Target, the Ig-like domain-containing protein of the pesticidal crystal protein Cry22Aa type from Flavobacterium (possibly one domain of it): MKYLKKIKIAGITMLFLTILSCSLEPEIGSTVTYFPDITLKGATIVFVPLGSAYNDPGVSATENGVAIEYTSTAVGVNRKSNKLDTNIQDEYIQTYKATNKDGFANTVTRTVIVYKTGDLVNSIEGVYTSTAARNGSTPSAAYRDMKYIYIWKNTDGTYEISDAFGGWYPIARAIANSNTPGGKMNAVNISTNTFTFPGNPMTNTYFGGVATLTAVTVNPATKKVVVSCDWDTGTTLYKFVSTLTQVQL

Starting minibinder, 93 residues: SIMKEMLKFLKELEKELIEALKDGDITKAEKRIARLVIDPLHDGVEEVFEELKEEYRRRRERGDDDAEEEEKEDEKTYKEIKKVFQRMFKALQ

This is the structural model for those sequences.
């Protein structure tokens, strides 16, 4: 059964290629279908202060040089909003879609980051670059200055990090849906680095296991926040140390 | 080169993984096990490439004129290896 399906698929593919090759000349004069051309206006990444208006630059959408209509949607990457909400700190992926009259579509995306930059005395909110070590590793280039890790403030007053492993899997390893969410940080006293972790234990979205935030240290002078997280995969214990550098926006 | 042999092996591994997934009998637990096995394999390949980069640095210090071109070829091959890992991890979603 399995091998017969493979043989049938290969045979159908070969037949299709043969028919396509034979028909190229006879189809000269067929109506040409133009896919929409869609390109971003403005920057590919836009930073919007929390609570500010987002002035959408839009796109240029054309079919054979003639402007056509487009639509857009957005999703919040970390907090899962189904729309771009400038009152909710997150990274948003905004997708623009143009469809021609024949039903063919193209898309482009813009990243919109709704942010607030804390002073690291009263708030650790921010957009961060991340340099991550695992089990005391010296970070190679893939694990240095990863863009981006977010710390937002929840309505209950806790802070939350977008990936408790500092971007190790979703950024450095480029594995879709591989962050470790739920890393809440209750700041008992920022100046003494006194935090509790009401989101423990966590699990990695892709790999599973049991993850535990263990420490946060904040250095306002260097703009750094260091986050420590243990991860038990069931077979291996990993220790992540993520050195976050706050982007000054 | 060692990087090209690794790429060849990993492409065969990807092929076998995709065929097994098409049969539809892989449980969530089996996918999790596969992810946890493949992740250390990525670690091993990455470590080999970092060691090769250090050897290319030493060859350049010794005046070996071929080191730069050979390093570029290994970097190209390593980029293809990362794409194989990305496809395997996507297939195991």
């Amino acid at each position: 059964m399995k091998y017969l399906k493979k043989i049938k698929i290969a045979g159908i593919t070969m037949l299709f290629l043969t028919i396509l090759s034979c028909s190229l000349e006879p189809e000269i004069g067929s109506t040409v279908t133009y896919f929409p051309d869609i390109t971003l206006k403005g920057a590919t990444i836009v930073f919007v202060p929390l609570g500010s208006a987002y002035n959408d630059p839009g796109v240029s959408a054309t079919e054979n040089g003639v402007a056509i209509e487009y639509t857009s949607t957005a999703v919040g990457v970390n907090r899962k909003s189904n729309k771009l909400d400038t009152n909710i700190q997150d990274e948003y992926i905004q997708t623009y879609k143009a469809t021609n009259k024949d039903g063919f579509a193209n898309t482009v995306t813009r990243t919109v980051i709704v942010y607030k930059t804390g002073d690291l005395v009263n708030s650790i909110e921010g957009v961060y670059t991340s340099t991550a070590a695992r089990n005391g590793s010296t970070p190679s280039a893939a694990y240095r200055d990863m863009k981006y890790i977010y710390i937002w403030k929840n309505t209950d007053g806790t802070y939350e990090i977008s990936d408790a492993f500092g971007g190790w899997y979703p950024i450095a390893r480029a594995i879709a849906n591989s962050n470790t969410p739920g890393g809440k940080m209750n700041a008992v006293n920022i100046s003494t680095n006194t935090f509790t972790f009401p989101g423990n234990p966590m699990t990695n979205t892709y790999f599973g296991g049991v993850a535990t935030l263990t420490a946060v240290t904040v250095n306002p002078a260097t703009k750094k926040v260091v986050v420590s997280c243990d991860w038990d995969t069931g077979t291996t214990l990993y220790k992540f140390v993520s050195t976050l550098t706050q982007v000054q926006l | 080169s060692i990087m090209k042999e690794m790429l060849k092996f990993l492409k065969e591994l990807e092929k076998e993984l995709i065929e097994a997934l098409k049969d539809g009998d892989i449980t969530k637990a089996e996918k999790r096990i596969a992810r946890l096995v493949i992740d250390p394999l990525h670690d091993g390949v990455e470590e080999v490439f970092e060691e090769l980069k250090e050897e290319y640095r030493r060859r350049r210090e010794r005046g070996d004129d071929d080191a730069e071109e050979e390093e570029k070829e290994d970097e190209k091959t390593y980029k293809e290896i990362k794409k194989v890992f990305q496809r395997m991890f996507k297939a195991l979603q």

The site is built mostly from target loops, including Y143, I175, A176, Y206, F207 and T233. Target Y169 and R173 are helical, while R134, W231 and Y238 lie in strands, so aromatic surface sits beside positive charge. The binder meets it with helix 2, from R32 to E46, along with F89 of helix 3 and the terminal Q93. All structures and binding effects described here come from prediction, and none has been measured. Each round edits the parent, meaning the best binder so far.

Round 1 makes D39→I and D66→E, and comes out far behind in the prediction. In the parent, D39 on helix 2 hydrogen-bonds to target Y169, rests against Y169 and F207, and forms a salt bridge with R173. Isoleucine cannot make those polar contacts, while D66 on helix 3 has no stable contact to lose. The variant has no reliable pose, and neither edit can be blamed alone.

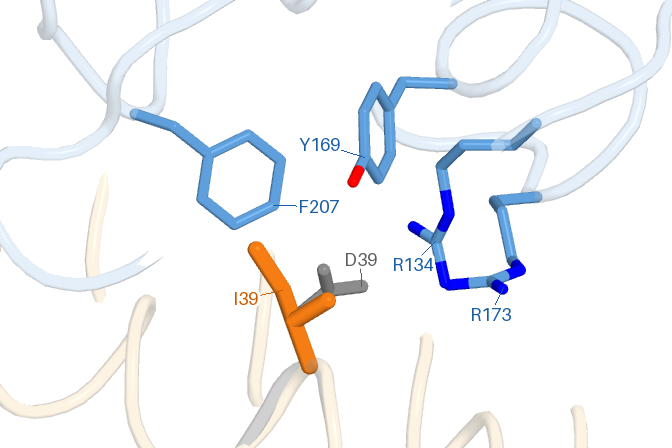
D39→I laid onto the parent's pose, with the old side chain gray, the new one orange, and target R134, Y169, R173 and F207 blue. Here and below, any dashes link polar atoms that lie close in one sampled model; the text counts only contacts that most of the models share.

Round 2 pairs E19→D with K90→F, and the prediction puts it far behind, with no dependable placement on the target. E19 on helix 1 makes no lasting contact in the parent, and K90 on helix 3 only grazes target Y206. The contacts do not explain a loss this large.

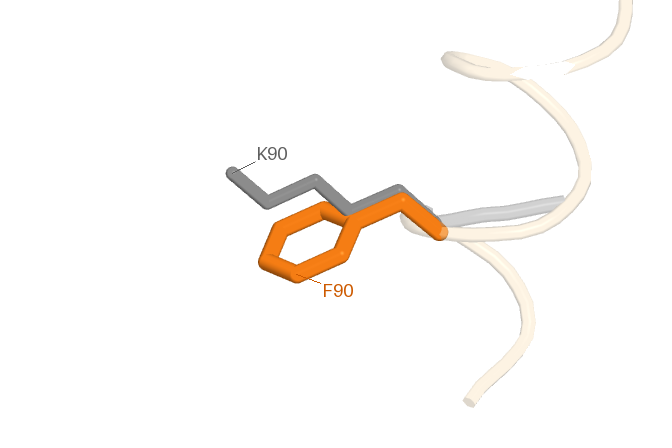
K90→F laid onto the parent's pose, with no target residue near enough to draw.

With R35→F and D39→E, round 3 falls far behind and yields no trustworthy pose. The parent's R35, on helix 2, lies against target Y206 and F207 and hydrogen-bonds to the Y206 backbone. A phenylalanine side chain cannot make that bond, and glutamate at 39 keeps the charge but carries it farther out. Either edit might disturb the fit.

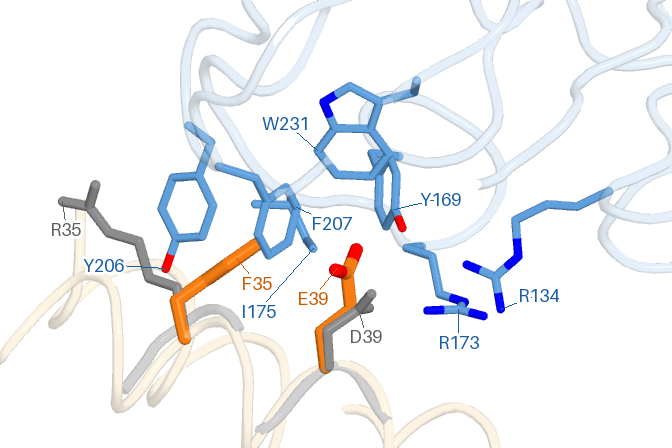
R35→F and D39→E on the parent's pose, near target Y169, R173, Y206 and F207.

Round 4 tries R32→L and D39→E, and also comes out far behind. R32 on helix 2 hydrogen-bonds to the backbone of target F207 and T233, which leucine's side chain cannot do. The longer acid at 39 is shared with round 3 and may contribute, but the complex is too uncertain to show how.

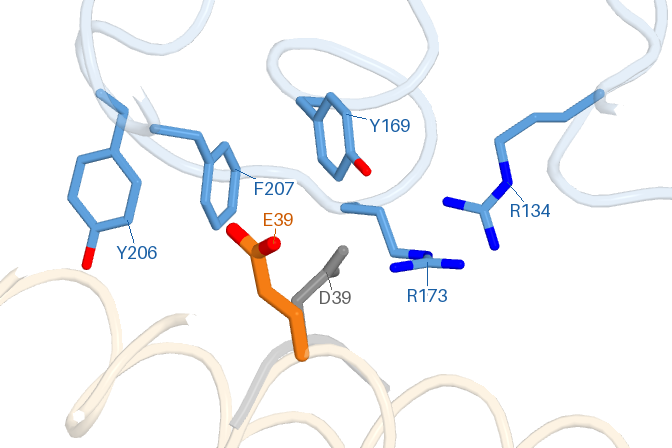
D39→E on the parent's pose, among target R134, Y169, R173, Y206 and F207.

F89→S and Q93→H leave round 5 far behind in the prediction. The parent's F89 nestles against target I175, Y206 and F207, and its backbone hydrogen-bonds to Y206. Binder Q93 bonds to the target A176 backbone and touches Y206. No reliable pose emerges, plausibly because small, polar serine leaves a hydrophobic patch uncovered, though the histidine may matter too.

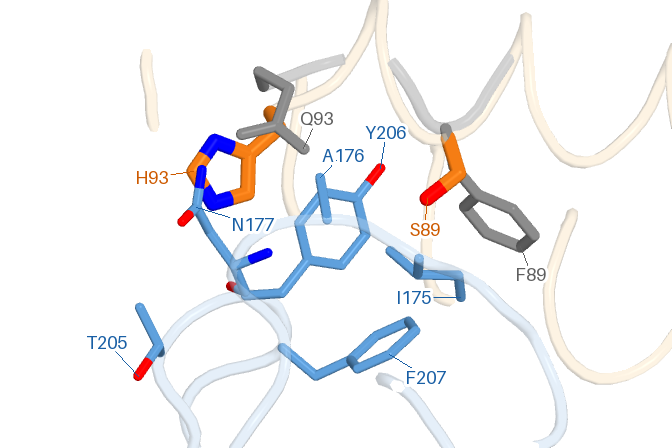
F89→S and Q93→H on the parent's pose, beside target I175, A176, Y206 and F207.

In round 6, E50→V and F89→W come out far behind, again without a settled pose. E50 on helix 2 only brushes target S140 in the parent. Tryptophan keeps position 89 aromatic but enlarges it. Together with round 5, this suggests that size matters there, although both rounds carry a second edit.

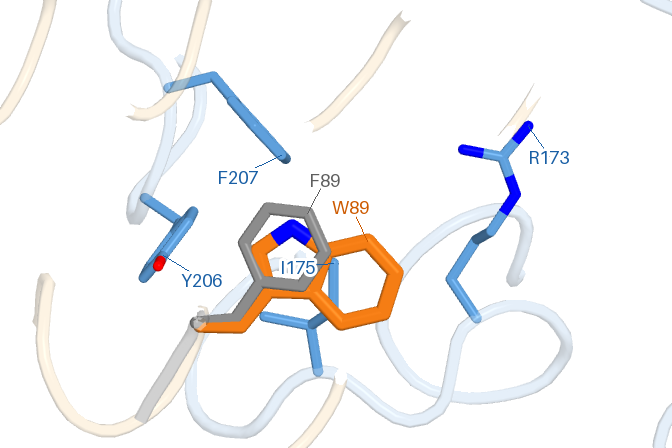
F89→W on the parent's pose, with target R173, I175, Y206 and F207.

Round 7 makes K22→A and D23→A, and lands far behind the parent. Neither helix 1 residue holds a stable target contact beforehand, and the variant cannot be placed with confidence. Removing these charges could affect the binder's own fold, but the interface offers no explanation.

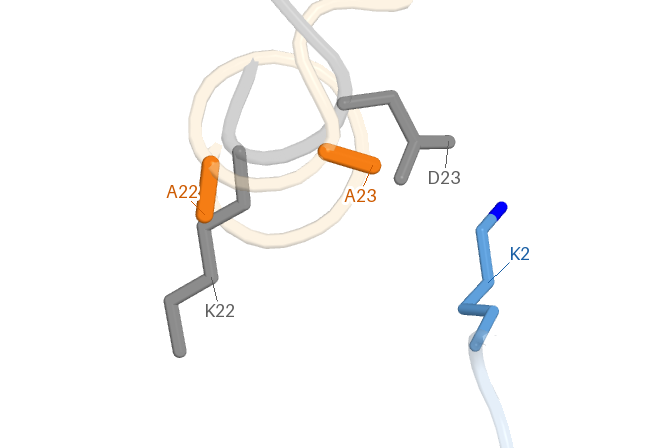
K22→A and D23→A on the parent's pose, with target K2.

The prediction for round 8, R32→H and D39→V, is far behind as well, with no credible pose. Histidine may be too short for arginine's bonds to the target backbone. Valine gives up aspartate's polar contacts with target Y169 and R173, and is a poor helix former. Their separate effects are unknown.

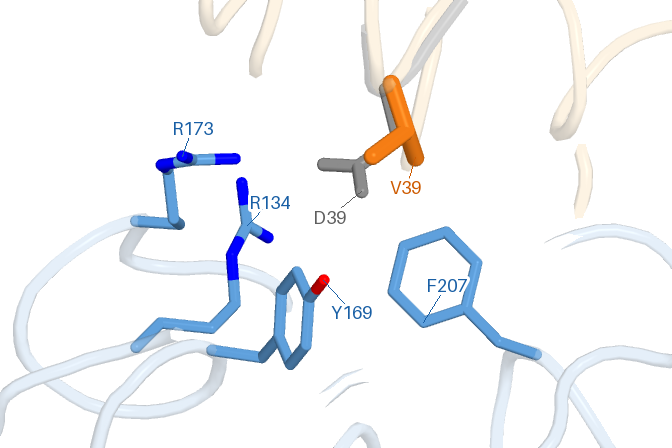
D39→V on the parent's pose, facing target R134, Y169, R173 and F207.

Round 9 combines D39→I with H42→W and comes out far ahead in the prediction. I39 trades aspartate's polar contacts for packing against target F207 and W231. One turn along helix 2, H42 had touched and hydrogen-bonded to target R173; W42 now lies against both R173 and I175. The pose shifts, and binder Q86 gains a hydrogen bond to the target R173 backbone, while binder R35 and Q93 lose theirs to the backbone of target Y206 and A176.

The likely gain is broader nonpolar coverage of the site. Since D39→I also appears in round 1, its value seems to depend on the accompanying edit, and H42→W is not tested alone. Both edits carry forward.

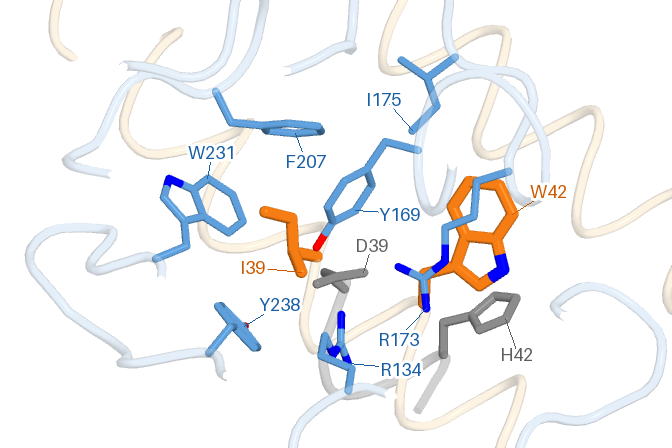
D39→I and H42→W, with target Y169, R173, I175, F207 and W231.

Against this new parent, L36→A and E50→Q come out behind in round 10. L36 on helix 2 sits against target F207 and T233, whereas alanine keeps no stable contact. The binder takes a different pose, in which position 50 leaves target S140 and just skims T107. Lost leucine packing is a reasonable explanation, though it is not isolated.

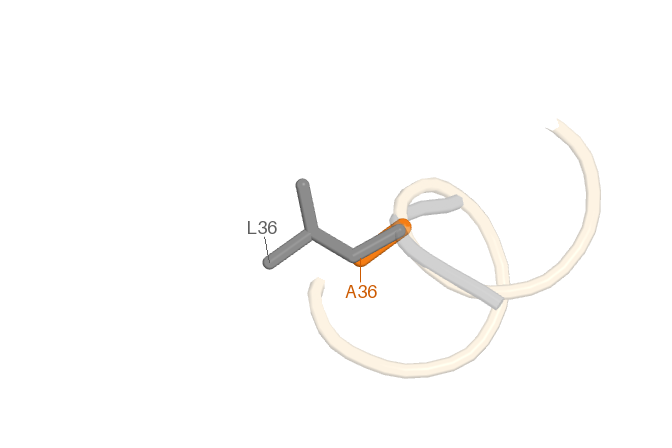
L36→A with the parent laid onto the new pose and no target residue close enough to draw.

Round 11 brings L13→V and D25→A, and the prediction places it ahead. Neither position 13 on helix 1 nor position 25 in a loop steadily contacts the target, before or after. The pose shifts, so an indirect effect through the binder's shape is possible, but the contacts do not account for the gain. Both edits join the parent.

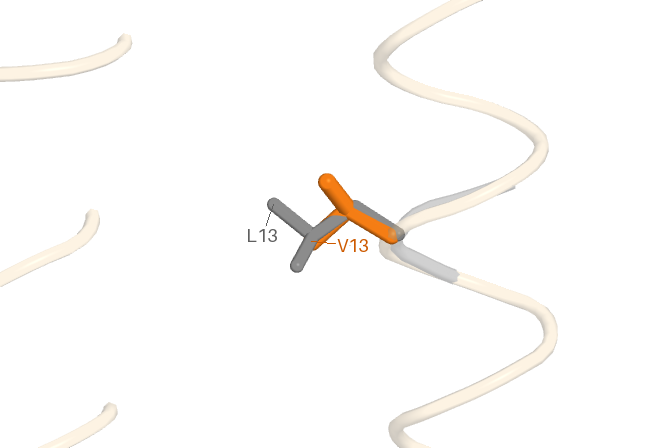
L13→V with the parent laid onto the new pose and no target residue within drawing range.

R35→D and M88→F put round 12 far behind, with no reliable pose. The parent's R35 still lies along target Y206 and F207, and a short, negative aspartate is probably a poor substitute beside those rings. M88 on helix 3 has no regular target contact, but a ring there might disrupt the binder's own packing.

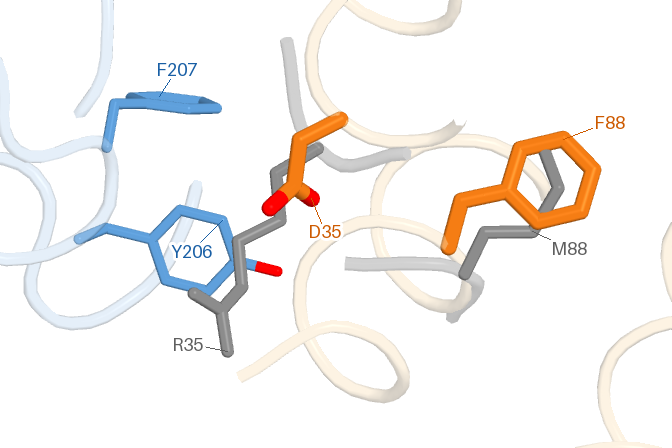
R35→D and M88→F on the parent's pose, with target Y206 and F207.

Round 13, with E12→Q and F89→H, comes out ahead in the prediction. Position 12 on helix 1 stays out of steady contact. H89 keeps phenylalanine's packing against target I175, Y206 and F207 and its backbone bond to Y206, and adds a side-chain hydrogen bond to Y206. As the pose shifts, binder I39 reaches target Y169 and Y238, and binder Q93 regains its bond to the target A176 backbone.

A compact ring with a polar edge may suit this spot better than serine or tryptophan, though E12→Q could share the credit. Both edits are kept.

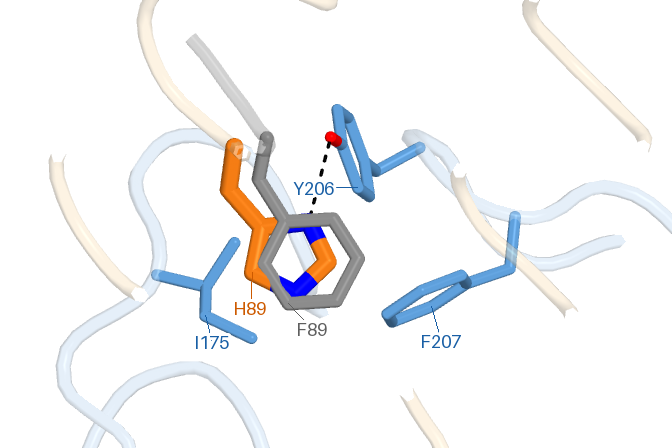
F89→H beside target I175, Y206 and F207.

In round 14, L36→A and E46→D fall far behind, and the complex becomes uncertain. Alanine again removes the side chain that covers target F207 and T233. E46 on helix 2 touches and hydrogen-bonds to target Y143 and forms a salt bridge with R173, and aspartate may be too short to serve both. The loss exceeds that of round 10, but the parent and the second edit both differ.

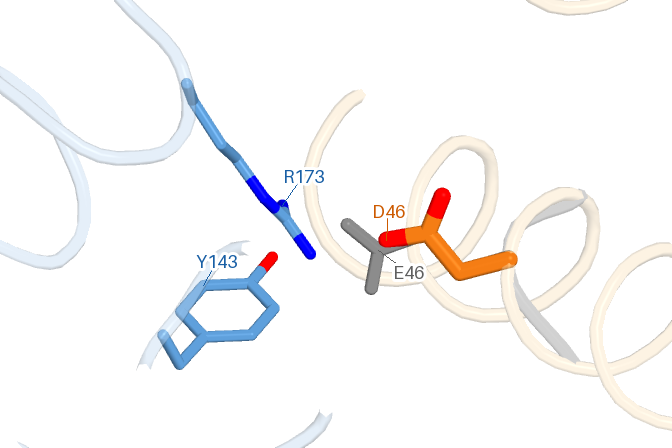
E46→D on the parent's pose, with target Y143 and R173.

Round 15 makes I18→L and P40→K, and comes out about level with the parent. Position 18 on helix 1 has no stable contact either way. On helix 2, K40 hydrogen-bonds to target T236, where proline had no steady partner. The pose shifts, restoring the bond from binder R35 to the target Y206 backbone but separating binder I39 from target Y238. These changes may cancel out, and neither edit is kept.

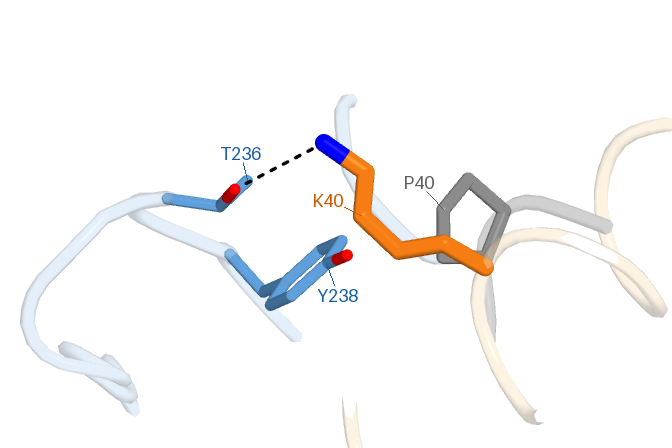
P40→K with target T236 and Y238.

The best design is the one from round 13, which carries E12→Q, L13→V, D25→A, D39→I, H42→W and F89→H. It comes out far ahead of the start in the prediction, with a confidently modelled interface.

Final sequence: SIMKEMLKFLKQVEKELIEALKDGAITKAEKRIARLVIIPLWDGVEEVFEELKEEYRRRRERGDDDAEEEEKEDEKTYKEIKKVFQRMHKALQ

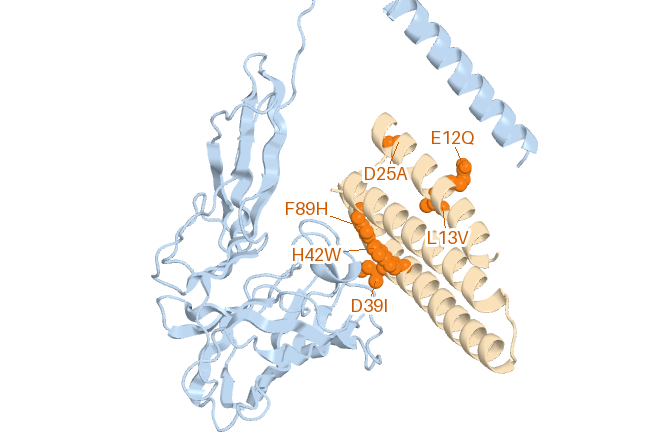
The whole final complex, with the target pale blue, the binder pale orange, and side chains that differ from the start as orange spheres.

For this target, the predictions favor a hydrophobic center on binder helix 2. L36 covers target F207 and T233, I39 sits among target Y169, F207, W231 and Y238, and W42 lies against target R173 and I175. The last two are supported as a pair. On helix 3, position 89 does best with a compact ring that can also hydrogen-bond to target Y206, as histidine does.

Polar residues border this center in the favored model. Binder R32 bonds to the target T233 backbone, and binder R35 stretches along target Y206 and F207. The binder's acids meet positive charge, D43 at target R134 and R173, and E46 at R173 while also reaching Y143. Binder Q86 and Q93 bond to the backbone of target R173 and A176.

The predictions disfavor designs that shorten 36 or 46, replace the arginines at 32 or 35, put serine or tryptophan at 89, or change 39 while 42 remains histidine. Each of these warnings rests on paired edits. Positions outside the interface also need care, since edits there move predicted binding in both directions.